User: Which surface of the target does this nanobody cover? The target is a winged helix-turn-helix domain-containing protein from Comamonadaceae, possibly just one domain of it.

Target sequence: MIAPMQHSVSFLDALGHGMADKRIDILRQIGQGGSISQAARAVGVSYKAAWQALDTLTNLAGAPLVERVVGGVGGGGARLTPAGRQLLEAADAMRQM

Starting nanobody: EVQLVESGGGLVQPGGSLRLSCTTSTSLSSLIEVGWYRQAPGKQRELVASIELDGRTNYADSMKGRFTISRDNARNTVFLEMNNLTTEDTAVYYCNALRPGRGFSSREYWGQGTQVTVSS

Predicted starting complex, target first:
């Protein structure tokens, strides 16, 4: 708990304190709906931009945050990894501060 | 490797119409986005229109209302319908596709281009 939370806070610091980031919003929407395409629409960015945002987040985190699943609707299904869920929990905790 | 083959270019009078086709060597469902770019002599390559995997379309502002992008997944083909053409639309039109790679990396592919010439 503490180590993953501390890594998530450092990572979120790199993205910007207390500010909503569209890349984090994309990740959140994937967790809710299981679709990168639907997440892109919900955030108001292109599918290409959502794809690039996930690449950026994954590189910054140093671990996969999203895994693709076969047979998803509208561009393949997706789900959060445990690291992705932990990052969202940390991001949501920071927003409540 | 993804191959993109454009067709449908040619010579047309101002006010005329053309329909460009781009056939992909892989399923359109395996591509993040397929689109059309154009490049006039001495100009930078610019987006004309694109269609995303989920069917969402994008148009450059100057093409709105005159150009329509669509696709036929069964034939692995993306179309650009161009209406009310002017000499300013004269360019080589290129098909472009974005294919997902490992993780969330991606790779771009370009066709050879098809010439569209609008001249009286």
């Amino acid at each position: 708990m503490i180590a993953p939370m501390q890594h998530s806070v450092s990572f979120l610091d790199a993205l910007g304190h207390g500010m909503a980031d569209k890349r984090i919003d994309i990740l959140r929407q994937i967790g809710q709906g299981g679709s990168i395409s639907q997440a892109a629409r919900a955030v108001g960015v292109s599918y290409k931009a959502a794809w690039q945002a996930l690449d950026t987040l994954t590189n910054l985190a140093g671990a996969p945050l999203v895994e693709r699943v076969v047979g998803g609707v509208g561009g393949g299904g997706a789900r959060l990894t445990p690291a992705g869920r932990q990052l969202l929990e940390a991001a949501d905790a920071m927003r409540q501060m | 490797e993804v191959q993109l083959v454009e067709s449908g270019g040619g010579l047309v009078q101002p006010g005329g119409s053309l329909r460009l086709s781009c056939t992909t060597s892989t399923s359109l469902s395996s591509l993040i986005e397929v689109g059309w770019y154009r490049q006039a002599p001495g100009k930078q390559r610019e987006l004309v229109a694109s269609i995303e995997l989920d069917g969402r379309t994008n148009y450059a502002d100057s093409m709105k209302g005159r150009f329509t992008i669509s696709r036929d997944n069964a034939r692995n083909t993306v179309f650009l319908e161009m209406n009310n053409l002017t000499t300013e639309d004269t360019a080589v039109y290129y098909c472009n596709a974005l294919r997902p790679g490992r993780g969330f990396s991606s790779r771009e592919y370009w066709g050879q281009g098809t010439q569209v010439t609008v001249s009286s």

Reply: It covers a mostly helical face around the target's Y47, K48 and W51, extending to V66 in a strand and G74 in a loop. All three of the nanobody's variable loops, CDR1, CDR2 and CDR3, take part. Numbering runs sequentially along each chain, without an antibody scheme.

Every structure here, and every gain, loss or lack of change in binding, is a computed estimate rather than a measurement. Each trial mutates the nanobody and compares it with the reference, the best design so far.

User: The first trial is S106D, in CDR3, where the serine only grazes the target's W51. What happens?

Reply: The mutation is predicted to diminish binding. The variant has no reliable pose, so its contacts are unknown. Aspartate is costly to remove from water, and a tryptophan ring probably offers little compensation.

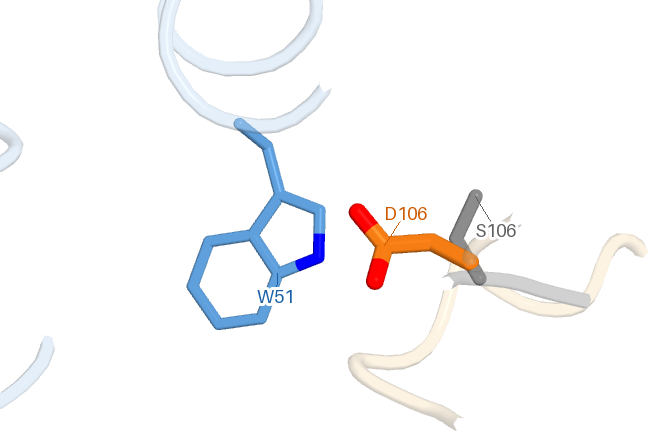
S106D overlaid on the reference pose beside the target's W51, with the old side chain gray, the new one orange and target residues blue. Here and below, any dashes link polar atoms that lie close in one sampled model; the text goes by what most predictions agree on, which may be fewer bonds.

User: I32 in CDR1 rests against the target's Y47 and W51. How does I32L fare?

Reply: It is predicted to be tolerated, with about the same binding, and the reference keeps isoleucine. Leucine still meets W51 but no longer Y47. The two side chains differ mainly in branching, so hydrophobic bulk may matter more here than exact shape.

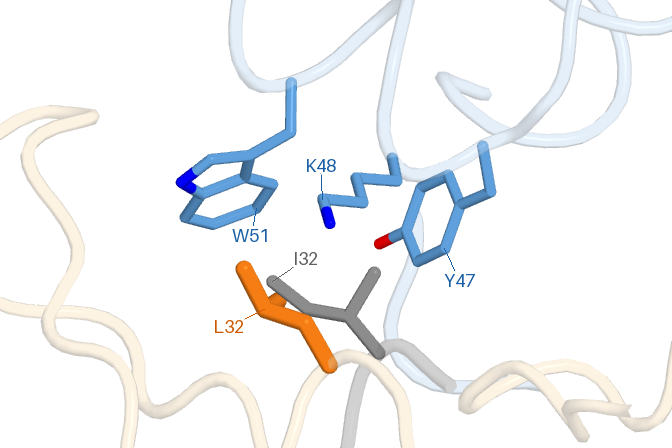
I32L with the target's Y47, K48 and W51.

User: What about E52K? This CDR2 glutamate lies against the target's S46 and Y47 and hydrogen-bonds to the Y47 backbone.

Reply: The predicted effect is negative, and no dependable pose emerges. Lysine cannot accept a hydrogen bond as glutamate does, and its long, positively charged side chain may fit poorly here.

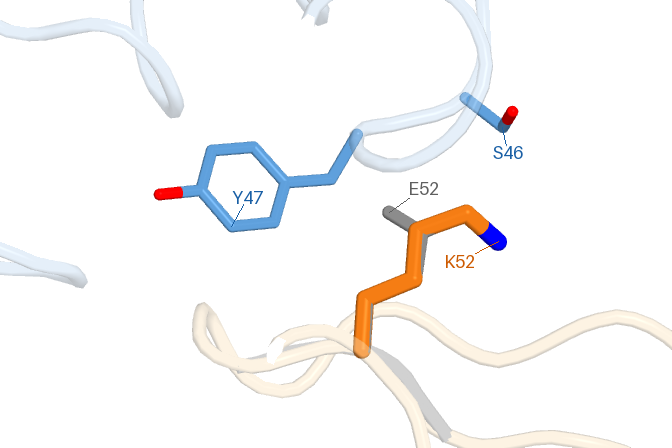
E52K laid onto the reference pose, with the target's S46 and Y47.

User: F104 in CDR3 contacts the target's I36, W51, L54, D55 and V66, and its backbone hydrogen-bonds to W51. What does F104N do?

Reply: It is predicted to be damaging, and the variant's placement is uncertain. The phenyl ring occupies a largely hydrophobic site, which a small polar amide would probably leave underfilled.

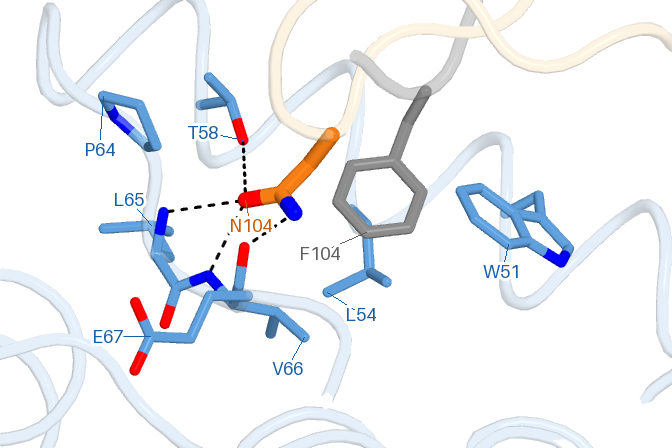
F104N among target residues including W51, L54, T58 and V66.

User: And F104I, putting isoleucine into that site between the target's I36, W51 and L54?

Reply: This is also predicted to diminish binding, without a trustworthy pose. Hydrophobicity alone seems insufficient. Isoleucine is shorter and branches next to the backbone, so it may miss surfaces that the ring reaches.

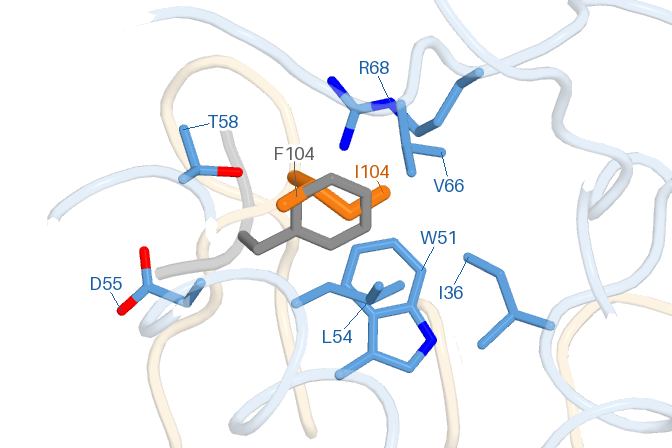
F104I with target residues including I36, W51, L54 and V66.

User: Next door, the nanobody's S105 lightly brushes the target's W51 and D55. How does S105F turn out?

Reply: For this mutation the predicted effect is negative, and the binding pose is unresolved. A light contact need not mean spare room. A large ring here might crowd the target's helix or disturb the CDR3 loop.

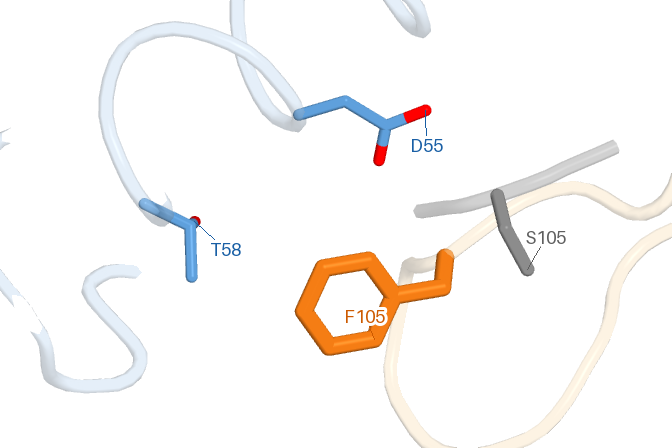
S105F near the target's D55 and T58.

User: What if that serine at the edge of the target's W51 and D55 becomes isoleucine, in S105I?

Reply: Isoleucine is predicted to be damaging too, with no convincing placement. Its branched side chain could restrict the loop, and it replaces a hydroxyl with hydrocarbon next to the target's charged D55.

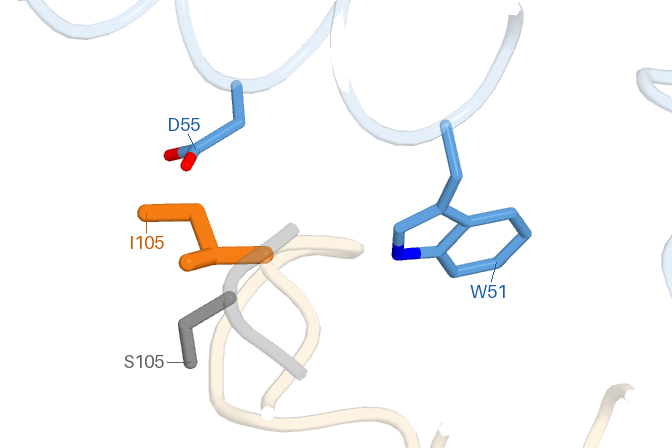
S105I beside the target's W51 and D55.

User: F104Y adds a hydroxyl to the ring that contacts the target's I36, W51, L54, D55 and V66. What is the outcome?

Reply: The addition is predicted to diminish binding, and the resulting pose is unreliable. Aromatic character is apparently not enough either. The hydroxyl may lack room, or be buried without a good hydrogen-bond partner.

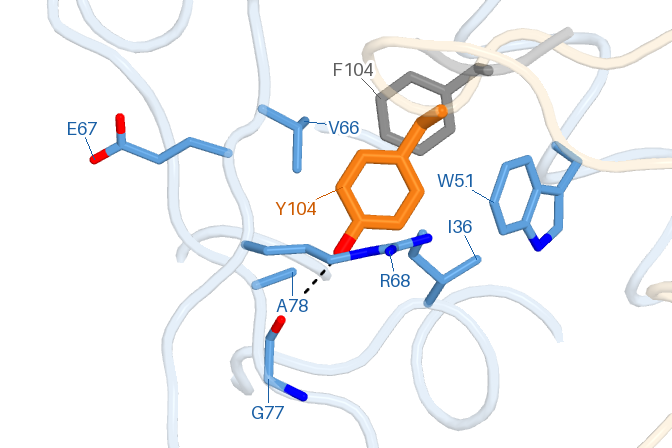
F104Y with target residues including I36, W51, V66 and R68.

User: How about F104L, with leucine replacing the ring against the target's W51, L54 and their neighbors?

Reply: The predicted effect is again negative, and the variant cannot be placed with confidence. Leucine branches farther out than isoleucine, but both lack the broad, flat face that plausibly lets phenylalanine fill this site.

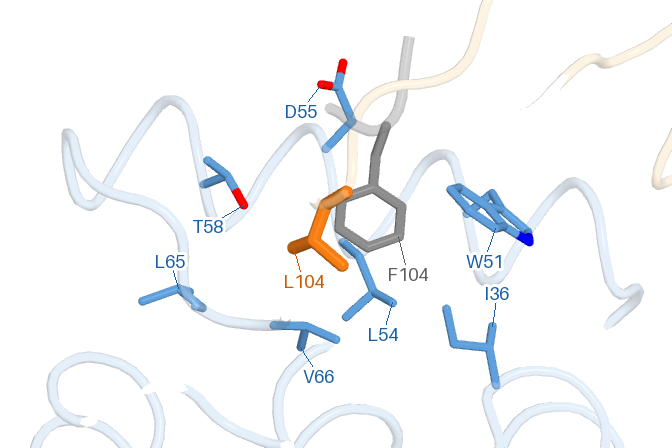
F104L with target residues including I36, W51, L54 and V66.

User: What does S105L do to the position that just skims the target's W51 and D55?

Reply: It is predicted to diminish binding and yields no credible pose. Since phenylalanine, isoleucine and leucine all fall short of serine, the likely problem is hydrophobic bulk rather than one particular shape.

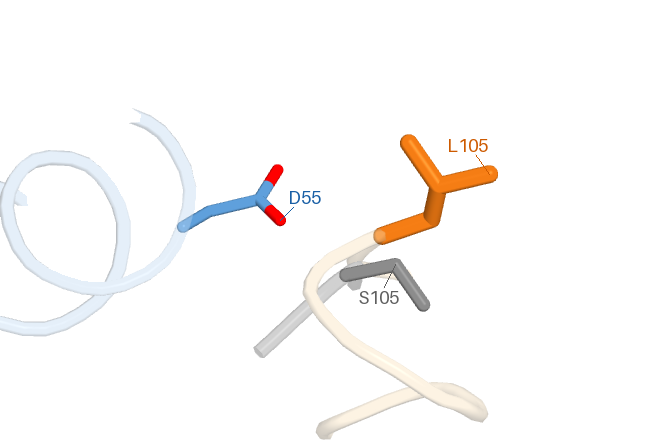
S105L overlaid on the reference pose, next to the target's D55.

User: F104H puts an imidazole where the phenyl ring meets the target's I36, W51, L54, D55 and V66. How does it compare?

Reply: Histidine is predicted to be damaging, and its contacts remain uncertain. It is flat but smaller and more polar than phenylalanine, so it probably matches these hydrophobic surroundings less well.

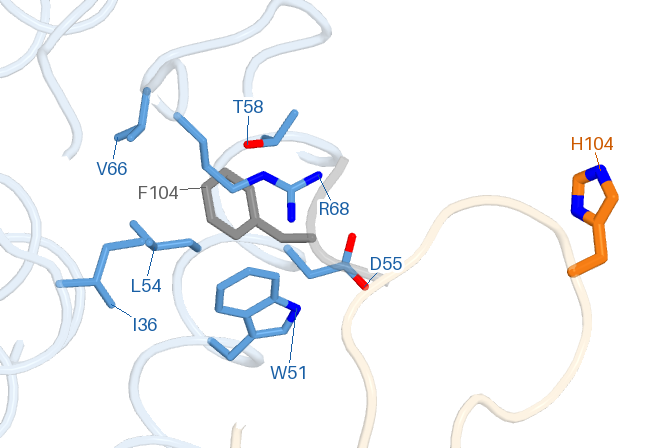
F104H laid onto the reference pose among target residues including I36, W51, L54 and V66.

User: Back in CDR2, E52 touches the target's S46 and Y47 and bonds to the Y47 backbone. What about E52N?

Reply: E52N is predicted to boost binding and becomes part of the reference. Asparagine stays against Y47 but gives up the S46 contact and the backbone hydrogen bond, so the contacts alone do not explain the gain. A short, neutral side chain may be easier to bury here than charged glutamate or lysine.

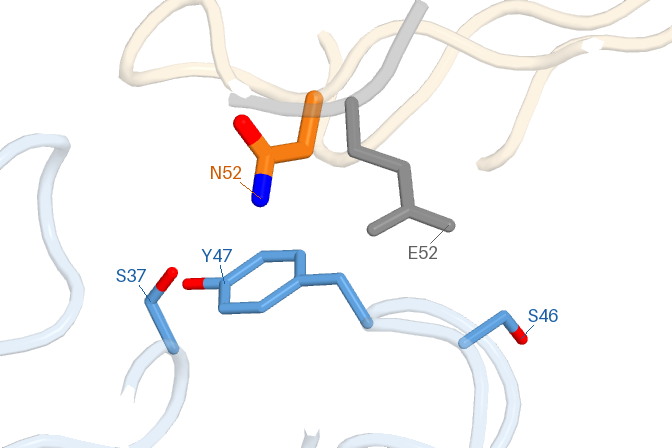
E52N with the target's S37, S46 and Y47.

User: In this reference, the nanobody's S106 makes only glancing contact with the target's W51 and Q52. What does S106L do?

Reply: It is predicted to be advantageous and is carried forward with E52N. Leucine settles against W51, although the nanobody's F104 loses its backbone hydrogen bond to that residue. Covering the tryptophan with a nonpolar side chain probably outweighs the loss, which also fits the earlier result with aspartate.

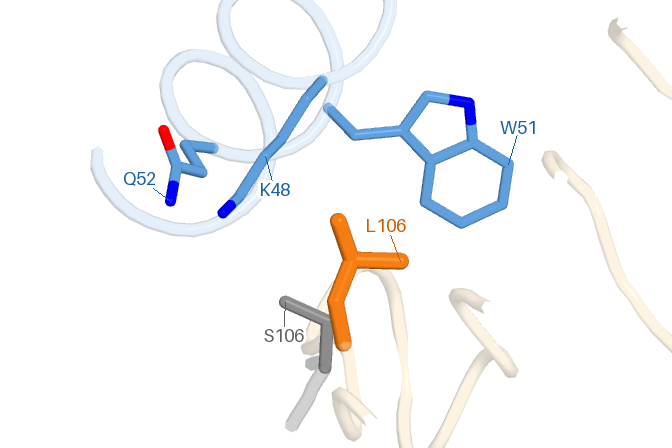
S106L with the target's K48, W51 and Q52.

User: E33 in CDR1 leans on the target's Y47. How does E33Q fare?

Reply: The predicted effect is strongly negative, with no reliable pose. Glutamine is nearly the same size, so the Y47 contact does not readily account for such a drop. The negative charge may matter, perhaps by complementing the target's K48 or supporting the nanobody's loops.

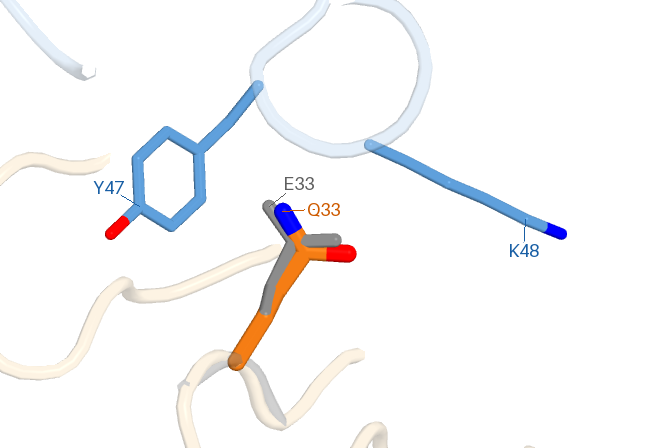
E33Q overlaid on the reference pose, with the target's Y47 and K48.

User: The nanobody's N52 now sits against the target's Y47. What happens with N52D?

Reply: That mutation is predicted to diminish binding, so asparagine stays. Aspartate keeps the Y47 contact and has almost the same shape, which points to chemistry as the cause. It adds a charge and removes a hydrogen-bond donor, and of the residues tried here, the neutral amide does best.

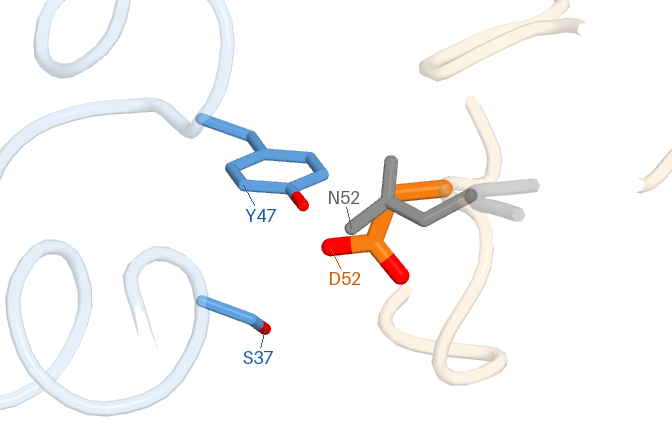
N52D beside the target's S37 and Y47.

User: With N52 and L106 in place, F104 contacts the target's I36, W51, L54, D55, V66 and R68. What does F104H do in this setting?

Reply: Here it is predicted to be severely damaging, and again no dependable pose emerges. The gains elsewhere do not appear to relieve the need for a nonpolar ring at this position.

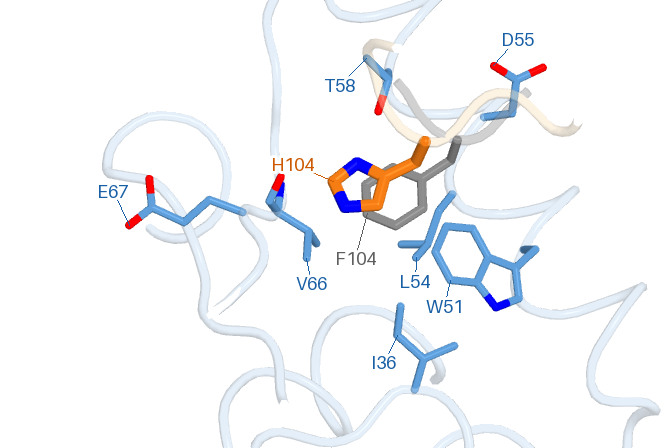
F104H with target residues including I36, W51, L54 and V66.

User: R56 in CDR2 hydrogen-bonds to the target's S37 and lies against its R41, bringing two positive charges close together. What about R56W?

Reply: R56W is predicted to boost binding and joins the reference. Tryptophan gives up the hydrogen bond but spreads across the target's S37, Q38 and R41, while the nanobody's D54 gains a hydrogen bond to the backbone of the target's G76. The mutation likely removes charge repulsion and offers a broad ring that suits an arginine neighbor, though this trial cannot separate those effects.

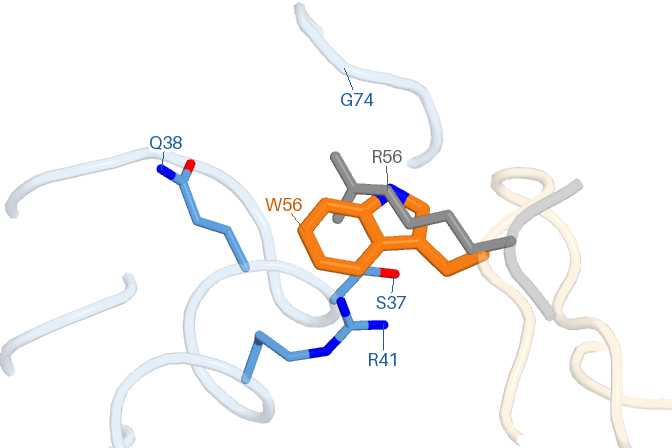
R56W with the target's S37, Q38, R41 and G74.

User: Which design comes out best overall?

Reply: The one combining E52N, S106L and R56W. It is predicted to bind far better than the starting nanobody, and its modelled interface is confident.

Final nanobody: EVQLVESGGGLVQPGGSLRLSCTTSTSLSSLIEVGWYRQAPGKQRELVASINLDGWTNYADSMKGRFTISRDNARNTVFLEMNNLTTEDTAVYYCNALRPGRGFSLREYWGQGTQVTVSS

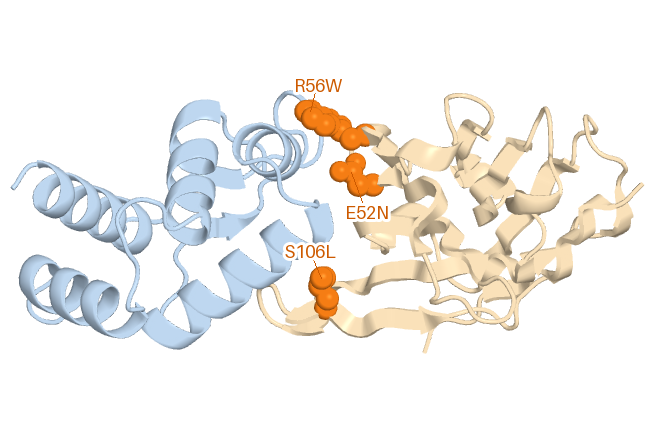
The whole final complex, with the target pale blue, the nanobody pale orange and the side chains that differ from the start as orange spheres.

User: So what does this target want from a binder?

Reply: The predictions favor a hydrophobic core around the target's W51. The nanobody's F104 fills the site bounded by I36, W51, L54, D55, V66 and R68, while its I32, P100 and L106 also cover W51. Position 104 prefers phenylalanine to every smaller, aliphatic or more polar replacement tried. Position 106 favors leucine, and position 32 accepts isoleucine or leucine. Position 105 is best left as serine, whose backbone hydrogen-bonds to the target's D55 in the final model.

Around the target's Y47 and S37, the predictions favor glutamate at nanobody position 33 and neutral asparagine at 52, with tryptophan at 56 facing the target's R41. In the final model, the nanobody's N52 and D54 both hydrogen-bond to S37. Its L98 rests on the target's K48 and its E108 forms a salt bridge there, although D54, L98, P100 and E108 are untested by mutation.

The predictions argue against replacing F104, neutralizing E33, putting hydrophobic bulk at 105 or aspartate at 106, and placing a charge at 52 or arginine at 56.